Sequence edits to a minibinder against a four-helix bundle protein

The target is a four helix bundle protein from Bacteria candidate phyla.

Target sequence: MTTSNPLPEKALRFSIHAVQVCQKMIKQREYVLSKQLLKSATSIGANIEEAKYAQSKRDFLSKMNIALKEASETQYWIKVIRASGYGSDEVWNPLATEAHELTALLVAITKTLKRKLQLENDDHC

Starting binder sequence: DDDDDDEKLKKLVEEVVEKLKKQAGSDSKKTRKNRKFLEEVVREKKKNGMSVSQIKAVLLVIIKALA

The predicted pose of the binder on its target:
């Protein structure tokens, strides 16, 4: 399999990892926070996939912004769950690191796209 | 080390520029603007602590917006 664009692959791997962590929470009978985490975590990759079919550069940016918002929400749920005593740093540190990396990529992508779109507007002036 | 990263990043910019030329056709003025833009983006992201691998991921996503 060729990975010419690693962002979708990283988001997929993160989604799968989040599923595995949430399954451990479910085994410990935590159903509420695990659902919140799972929903936001898998939505990152889902919105990145939707961006593949964007109808414009601004639509593409919109999908990337939604993915970024979901990544931010995911980091929030990880913080809440850790503070609530579920799991150990051994479980959460790798997942939190991955969420942080996805967030950093999405921030860089959205900032770069906004800058490019602004430069295109300036060329019309 | 940083010198190796700078060489890798220069190669990355040229690879992306060539891909854009193949996708959108060649216009020397647009090619120069894209190269300058990509060089500025790469410099900024490196300064902000992104790895070569991370910067590559960003540029490969941006390629469709630049075409």
């Amino acid at each position: 399999m060729t990975t010419s664009n690693p962002l979708p692959e990283k988001a997929l791997r993160f989604s799968i990892h989040a599923v595995q962590v949430c399954q451990k929470m479910i085994k410990q009978r935590e159903y509420v926070l695990s659902k919140q985490l799972l929903k936001s975590a898998t939505s990152i990759g889902a919105n990145i996939e939707e961006a593949k079919y964007a109808q414009s550069k601004r639509d593409f940016l919109s999908k990337m912004n939604i993915a970024l918002k979901e990544a931010s929400e995911t980091q929030y749920w990880i913080k809440v769950i850790r503070a609530s005593g579920y799991g150990s740093d051994e479980v959460w540190n790798p997942l939190a690191t991955e969420a942080h990396e996805l967030t950093a990529l999405l921030v860089a992508i959205t900032k770069t796209l906004k800058r490019k779109l602004q430069l295109e507007n300036d060329d019309h002036c | 080390d940083d010198d190796d990263d700078d060489e890798k990043l220069k190669k990355l910019v040229e690879e992306v520029v060539e891909k854009l030329k193949k996708q959108a056709g060649s216009d020397s003025k647009k090619t120069r603007k894209n190269r300058k833009f990509l060089e500025e983006v790469v410099r900024e992201k490196k300064k902000n602590g992104m790895s070569v691998s991370q910067i590559k991921a960003v540029l490969l996503v941006i390629i469709k917006a630049l075409a």

All structures and binding outcomes here are computed predictions, not experimental measurements.

Step 1. Leu60Ala shortens a residue in binder helix 3 that rests against target Asn5. The variant is predicted to bind about as well as the parent sequence (the best design so far), which is kept. Alanine still reaches Asn5, suggesting that this contact needs little bulk.

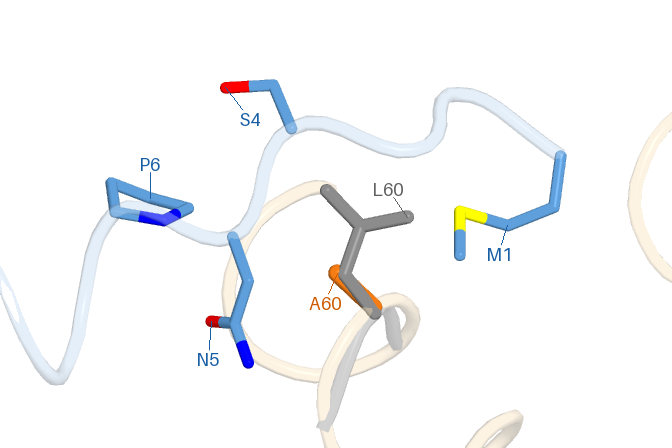
Leu60Ala near target Ser4, Asn5 and Pro6, with the old side chain gray, the new one orange and target residues blue. Only one of the repeated predictions is pictured each time, with dashes for its possible hydrogen bonds; some don't hold up in repeat predictions, and the text doesn't count them.

Step 2. Phe37Gln replaces a ring in binder helix 2 that lies across target Thr112, Arg115, Lys116 and Leu119. With this edit, the binder likely ranks far below the parent sequence in predicted binding. Glutamine only grazes Lys116 and Leu119. A flexible amide probably cannot replace a broad nonpolar face against leucine and the aliphatic stems of arginine and lysine.

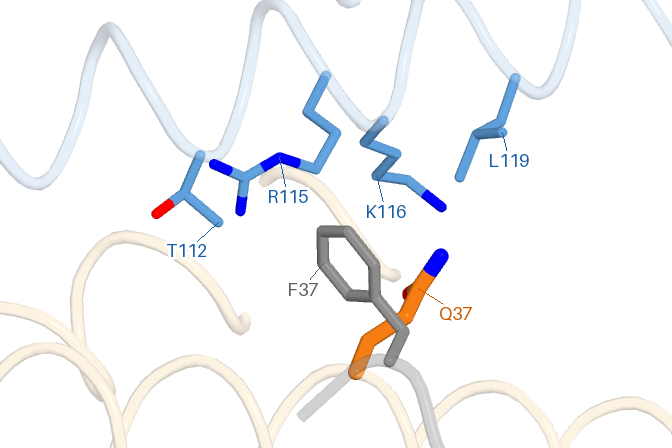
Phe37Gln with target Thr112, Arg115, Lys116 and Leu119.

Step 3. Phe37Ala+Ala57Tyr+Ala65Val alters the same ring, an alanine against target Pro6, and an alanine with a backbone hydrogen bond to target Lys57. Predicted affinity declines sharply. The variant has no reliable placement on the target. Given step 2, losing the ring is a plausible cause, though the two enlarged side chains may contribute.

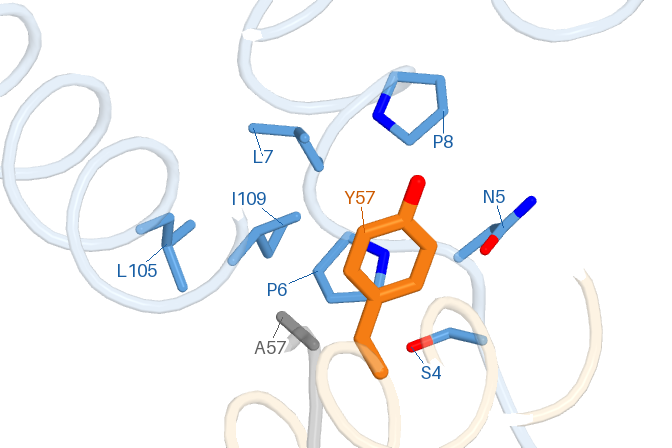
Ala57Tyr with target Pro6, Leu7 and Leu105.

Step 4. Lys33Leu+Leu60Lys+Leu66Gln changes binder residues that form a salt bridge with target Asp123, touch target Asn5 and lean on target Lys116, respectively. Modelled binding is much weaker than that of the parent sequence. No dependable bound arrangement emerges, so the cost cannot be divided between removing the charge pair and making two leucines polar.

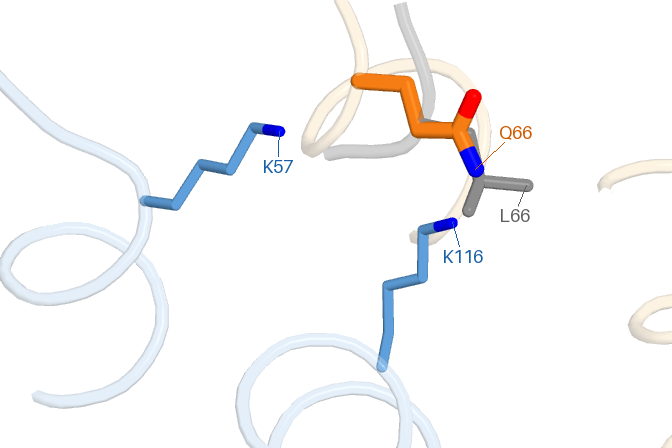
Leu66Gln, overlaid on the parent pose, with target Lys57 and Lys116.

Step 5. Gln54Glu+Leu60His+Ile62Tyr edits three helix 3 residues that contact target Leu105, Asn5, and the Thr112/Leu113 pair, respectively. The variant is predicted to bind far worse, and its position on the target is uncertain. Tyrosine may be too large for the isoleucine site, or the new glutamate may be repelled by target Glu101, but neither edit is isolated.

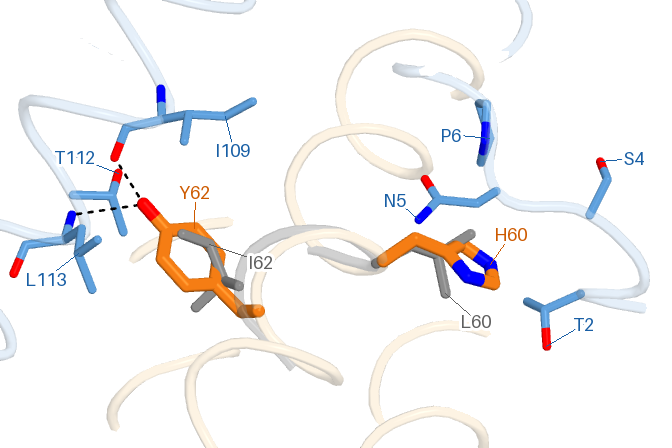
Ile62Tyr and Leu60His with target Asn5, Pro6, Ile109, Thr112 and Leu113.

Step 6. Val41Asn replaces a helix 2 residue packed against target Thr112. The binder is expected to rank below the parent sequence. Asparagine only brushes target Thr112 and Arg115. Binder Lys45 gains a hydrogen bond to Thr112, while binder Leu60 leaves target Asn5. A small nonpolar side chain seems to fit here better than an amide, which is costly to strip of water.

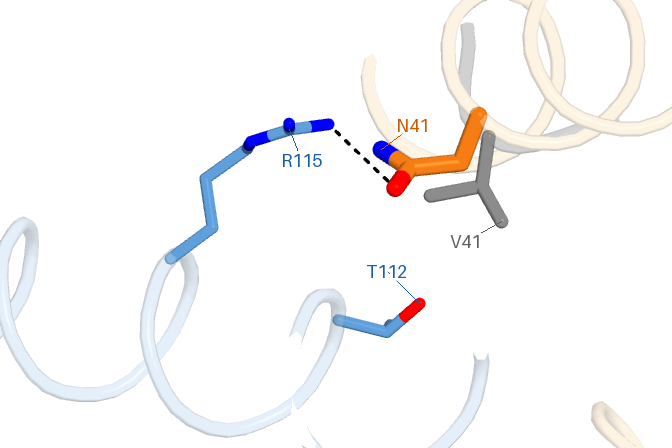
Val41Asn with target Thr112 and Arg115.

Step 7. Lys33Ala+Glu40Ser+Leu66Tyr changes the salt-bridge partner of target Asp123, a glutamate at the fringe of target Arg115, and the leucine on target Lys116. Predicted affinity holds roughly steady, and the edits are not retained. Ala33 makes no lasting contact, but Ser40 hydrogen-bonds to Arg115, and Tyr66 lies against target Lys57, Lys116 and Glu120, hydrogen-bonding to the last. The salt bridge is either minor or offset by these gains.

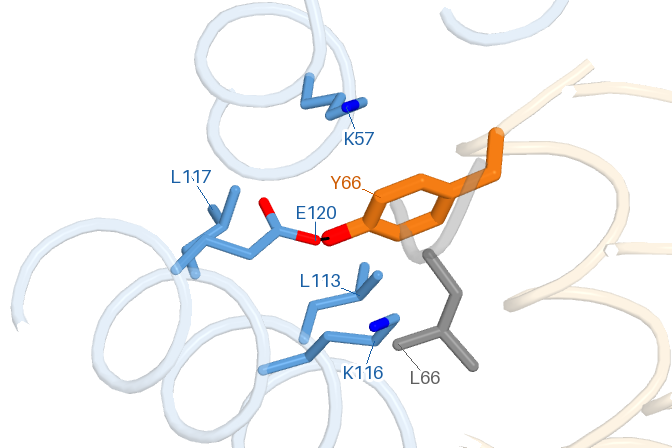
Leu66Tyr, with the parent overlaid on the variant pose, near target Lys57, Lys116 and Glu120.

Step 8. Lys45Arg+Gln54Ala+Leu60Met alters binder residues touching target Ala108, Leu105 and Asn5, respectively. Computed binding is far weaker than that of the parent sequence. No trustworthy pose is found, leaving no contacts to explain why these fairly mild edits cost so much together.

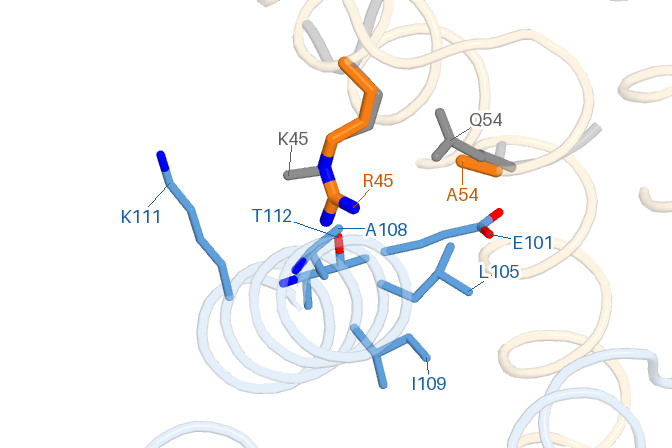
Lys45Arg and Gln54Ala, overlaid on the parent pose, with target Glu101, Leu105, Ala108 and Thr112.

Step 9. Val17Ile+Lys45Tyr+Val58Ile changes a helix 1 valine with no persistent target contact, the lysine on target Ala108, and a valine on target Ala108 and Ile109. The variant is predicted to bind better and becomes the parent sequence. Tyr45 covers Ala108 and hydrogen-bonds to target Thr112, Ile58 extends to target Leu105, and Ile17 stays off the interface. Binder Val61 also gains target Met64, while binder Val41 loses Thr112. Fuller coverage of this nonpolar stretch of helix may explain the gain, although no single edit can be credited.

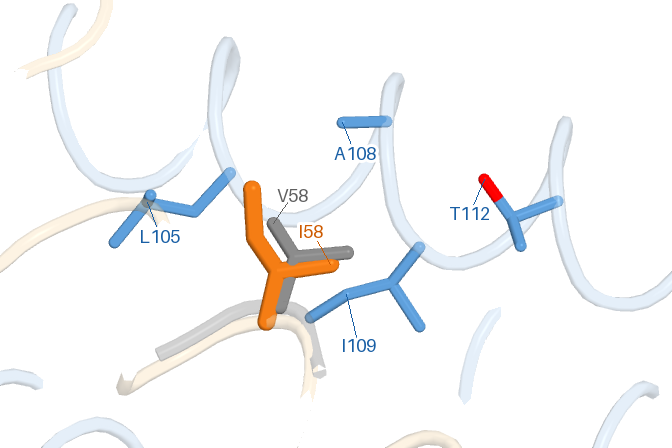
Val58Ile with target Leu105, Ala108, Ile109 and Thr112.

Step 10. Met50Phe+Ala57Ile+Leu60Ile edits a binder loop residue on target Ala108 and two helix 3 residues on target Pro6. The binder is expected to rank alongside the parent sequence, which stands. Phe50 adds target Ala104 and Leu105, Ile57 adds Leu7, and Ile60 adds Asn5. These gains may be cancelled elsewhere, as binder Val61 leaves target Met64 and binder Ala65 loses its hydrogen bond to target Lys57.

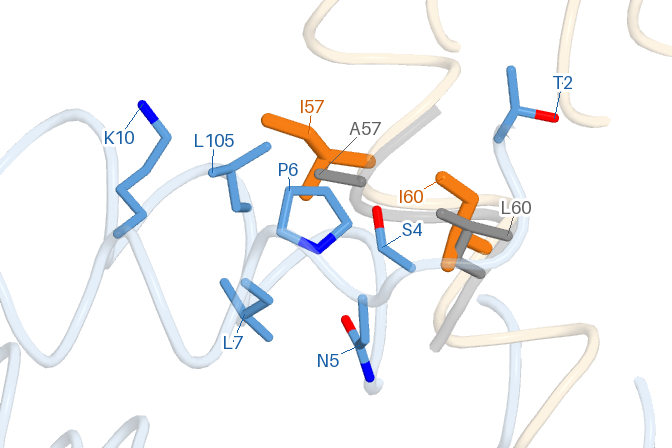
Ala57Ile and Leu60Ile with target Asn5, Pro6 and Leu7.

Step 11. Phe37Glu+Lys64Trp+Ala67Ile replaces the helix 2 ring, a lysine that touches target Phe60 and hydrogen-bonds to the backbone of target Lys52, and the terminal alanine, whose backbone bonds to target Lys57. Predicted affinity falls steeply. Glu37 keeps only a salt bridge to target Lys116, Trp64 rests on Lys52, and Ile67 has no stable contact. A charge pair apparently does not make up for the ring's packing, though the other edits also give up hydrogen bonds.

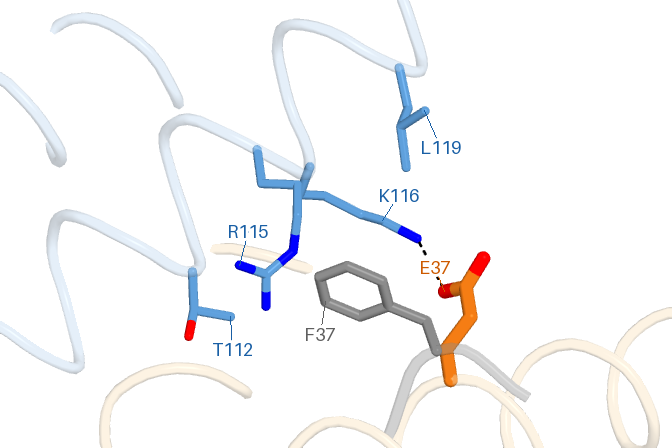
Phe37Glu with target Thr112, Arg115, Lys116 and Leu119.

Step 12. Ala65Gly removes the methyl group from a residue whose backbone bonds to target Lys57. Modelled binding is on par with that of the parent sequence, and alanine stays. Glycine only skims target Lys57, Leu113 and Glu120, so the hydrogen bond appears to contribute little.

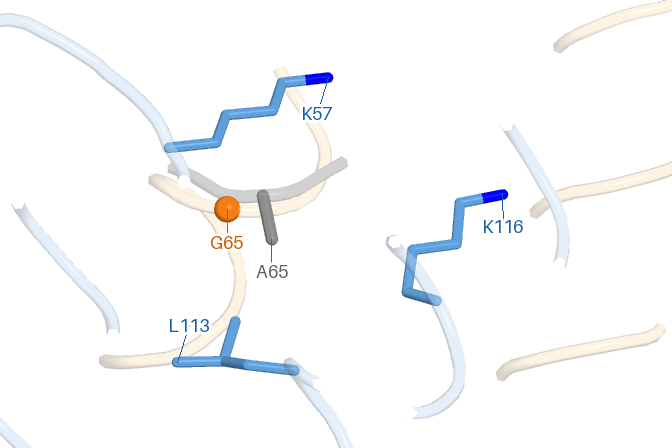
Ala65Gly with target Lys57, Leu113 and Lys116.

Step 13. Tyr45Asn+Gln54Asn+Ile62Thr shrinks three binder residues. The tyrosine contacts target Ala108 and Thr112, the glutamine touches target Leu105 and hydrogen-bonds to Glu101, and the isoleucine meets target Ile109, Thr112 and Leu113. The variant is predicted to bind about equally and is not adopted. Asn45 scarcely reaches Ala108, and Thr62 keeps only Thr112. Asn54 retains Leu105 and, along with binder Ser53, hydrogen-bonds to target Lys10, while binder Val41 regains Thr112. These contacts may compensate for the lost packing.

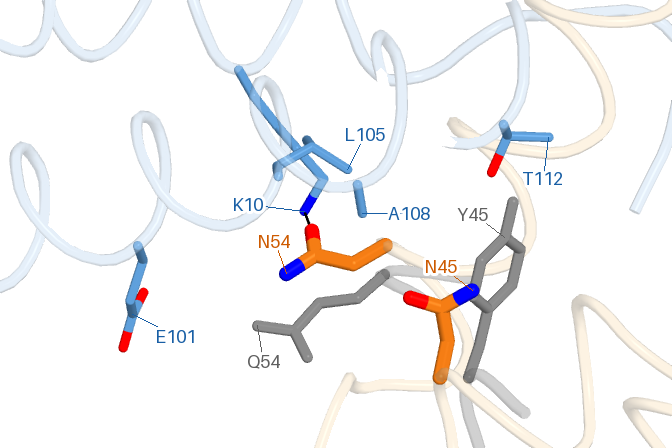
Gln54Asn and Tyr45Asn with target Lys10, Glu101, Leu105, Ala108 and Thr112.

Step 14. Glu44Asp+Gln54Pro+Leu60Phe changes the salt-bridge partner of target Arg115, the glutamine on target Glu101 and Leu105, and the leucine on target Pro6. The binder is expected to rank below the parent sequence. Asp44 preserves the salt bridge, but Pro54 loses the hydrogen bond and hardly meets Leu105, and Phe60 of the binder only grazes target Thr3. The latter two edits are the likelier causes, and proline may also disturb helix 3.

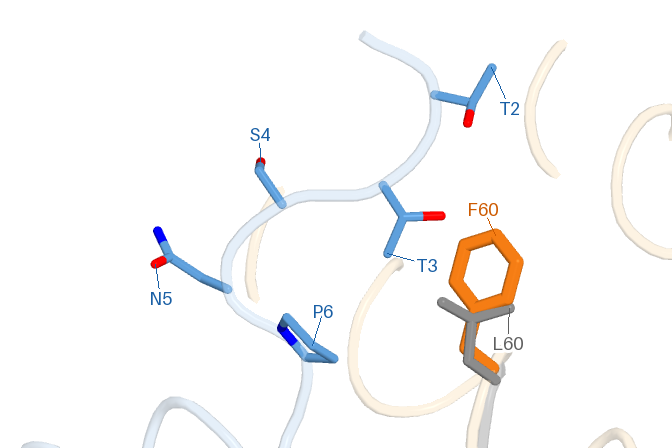
Leu60Phe with target Thr3, Asn5 and Pro6.

Step 15. Val61Thr swaps a methyl for a hydroxyl in a helix 3 residue surrounded by target Leu7, Phe60, Met64 and Ile109. Predicted affinity improves, and the variant becomes the parent sequence. Thr61 keeps all four contacts and adds a hydrogen bond to target Asn5. Binder Lys56 and Tyr45 gain hydrogen bonds to the backbones of target Ser4 and Ala108, while binder Asn34 loses one to target Lys116. Threonine probably suits the site because it keeps valine's branched shape and has a polar partner at the pocket's edge.

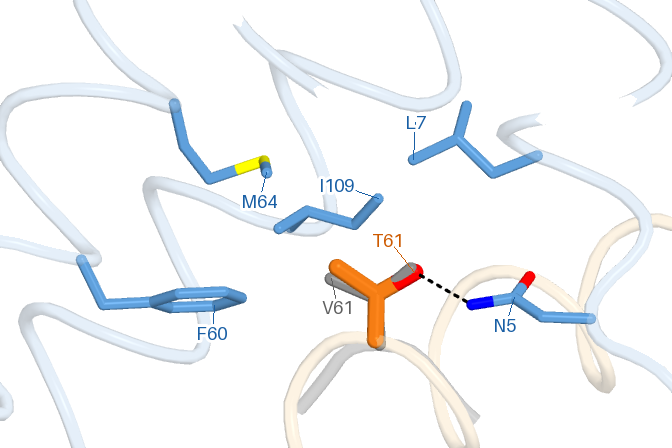
Val61Thr with target Asn5, Leu7, Phe60, Met64 and Ile109.

Step 16. Ala65Gly, now in the Thr61 background, again edits the residue bonded through its backbone to target Lys57. Computed binding matches that of the parent sequence closely, and the edit is dropped. Glycine sits only loosely against target Lys57 and Phe60, while binder Leu66 takes over target Leu113 from binder Ile62. This end of the helix seems able to rearrange at little cost.

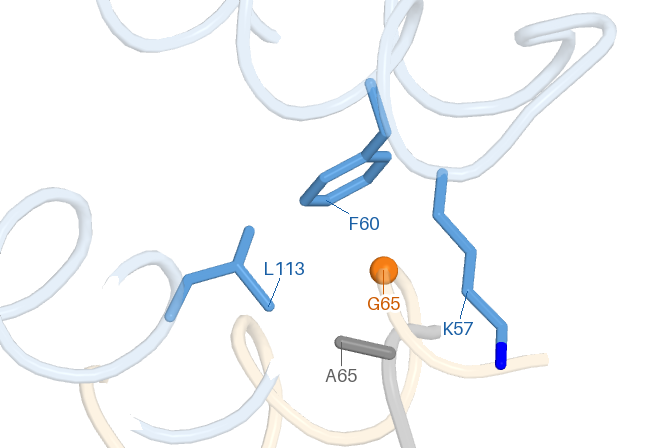
Ala65Gly with target Lys57, Phe60 and Leu113.

Step 17. Lys64Glu reverses the charge of the binder residue that touches target Phe60 and bonds to the backbone of target Lys52. The variant is predicted to bind about as well, and the parent sequence is kept. Glu64 loses the hydrogen bond but stays on Phe60, suggesting that the aliphatic stem common to both residues suffices.

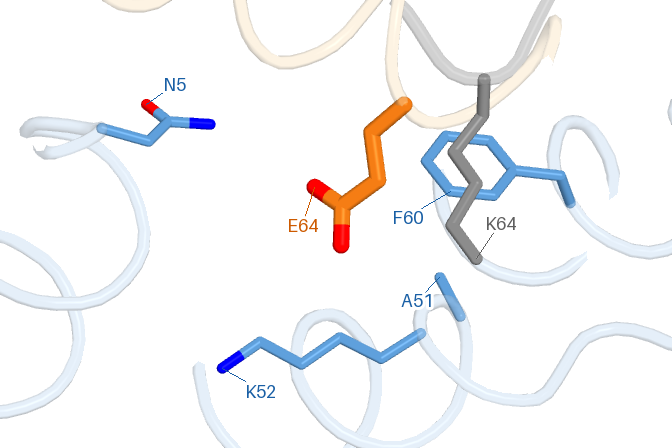
Lys64Glu with target Asn5, Ala51, Lys52 and Phe60.

Step 18. Phe37Gly+Gln54Glu+Ala65Asn changes the ring over target Thr112, Arg115, Lys116 and Leu119, the glutamine on target Glu101 and Leu105, and the alanine bonded to target Lys57. The binder is expected to rank below the parent sequence. It adopts a different pose, in which Gly37 grazes target Trp77, Glu54 has no steady partner, and Asn65 touches target Ala83 and hydrogen-bonds to its backbone. Losing the ring plausibly releases the binder from its site, though the other edits may share responsibility.

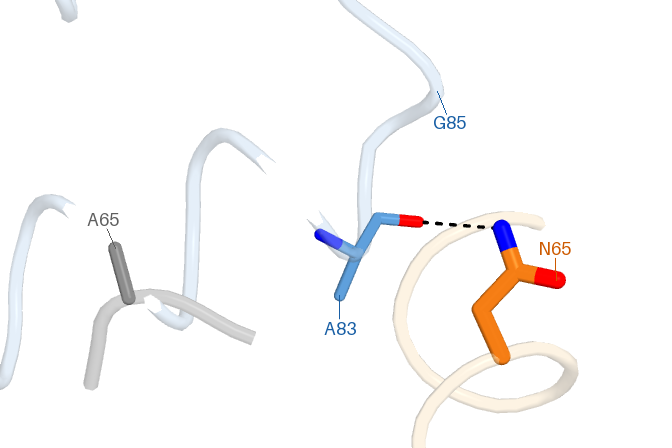
Ala65Asn, with the parent overlaid on the variant pose, near target Ala83 and Gly85.

The best design overall comes from step 15 and carries Val17Ile+Lys45Tyr+Val58Ile+Val61Thr. It is predicted to bind better than the starting design, with a confidently modelled interface.

Final binder sequence: DDDDDDEKLKKLVEEVIEKLKKQAGSDSKKTRKNRKFLEEVVREYKKNGMSVSQIKAILLTIIKALA

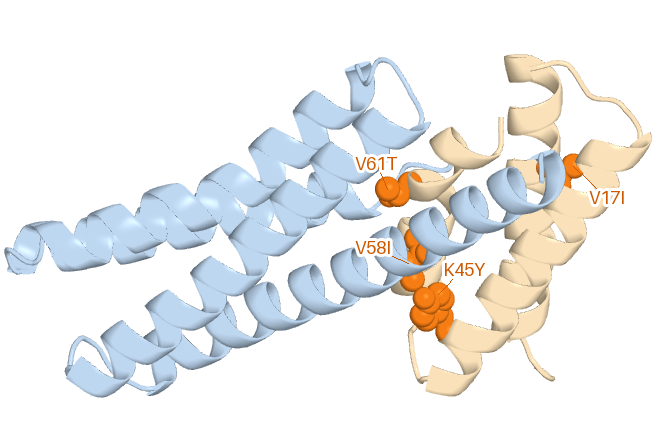
The final complex, with the target pale blue, the binder pale orange and side chains that differ from the start shown as orange spheres.

The predictions favor a binder that covers the target helix from Leu105 to Leu119 with mostly nonpolar side chains and also reaches the pocket beside target Asn5. The clearest preference is for phenylalanine at binder position 37, since every variant lacking it fares worse. Position 61 is best served by threonine, which packs in that pocket while hydrogen-bonding to Asn5, and position 41 prefers valine to asparagine. Tyr45 and Ile58 of the binder are favored as part of a joint edit, although tyrosine does not appear indispensable.

Around this core, an acidic residue at binder position 44 pairs with target Arg115, and an amide at position 54 finds target Glu101 or Lys10. Binder positions 60, 64 and 65 tolerate alanine, glutamate and glycine, respectively, without predicted gain. The predictions argue against small or polar replacements for binder Phe37, asparagine at position 41 and, less certainly because other edits accompany them, glutamate, alanine or proline at position 54 and tyrosine at position 62.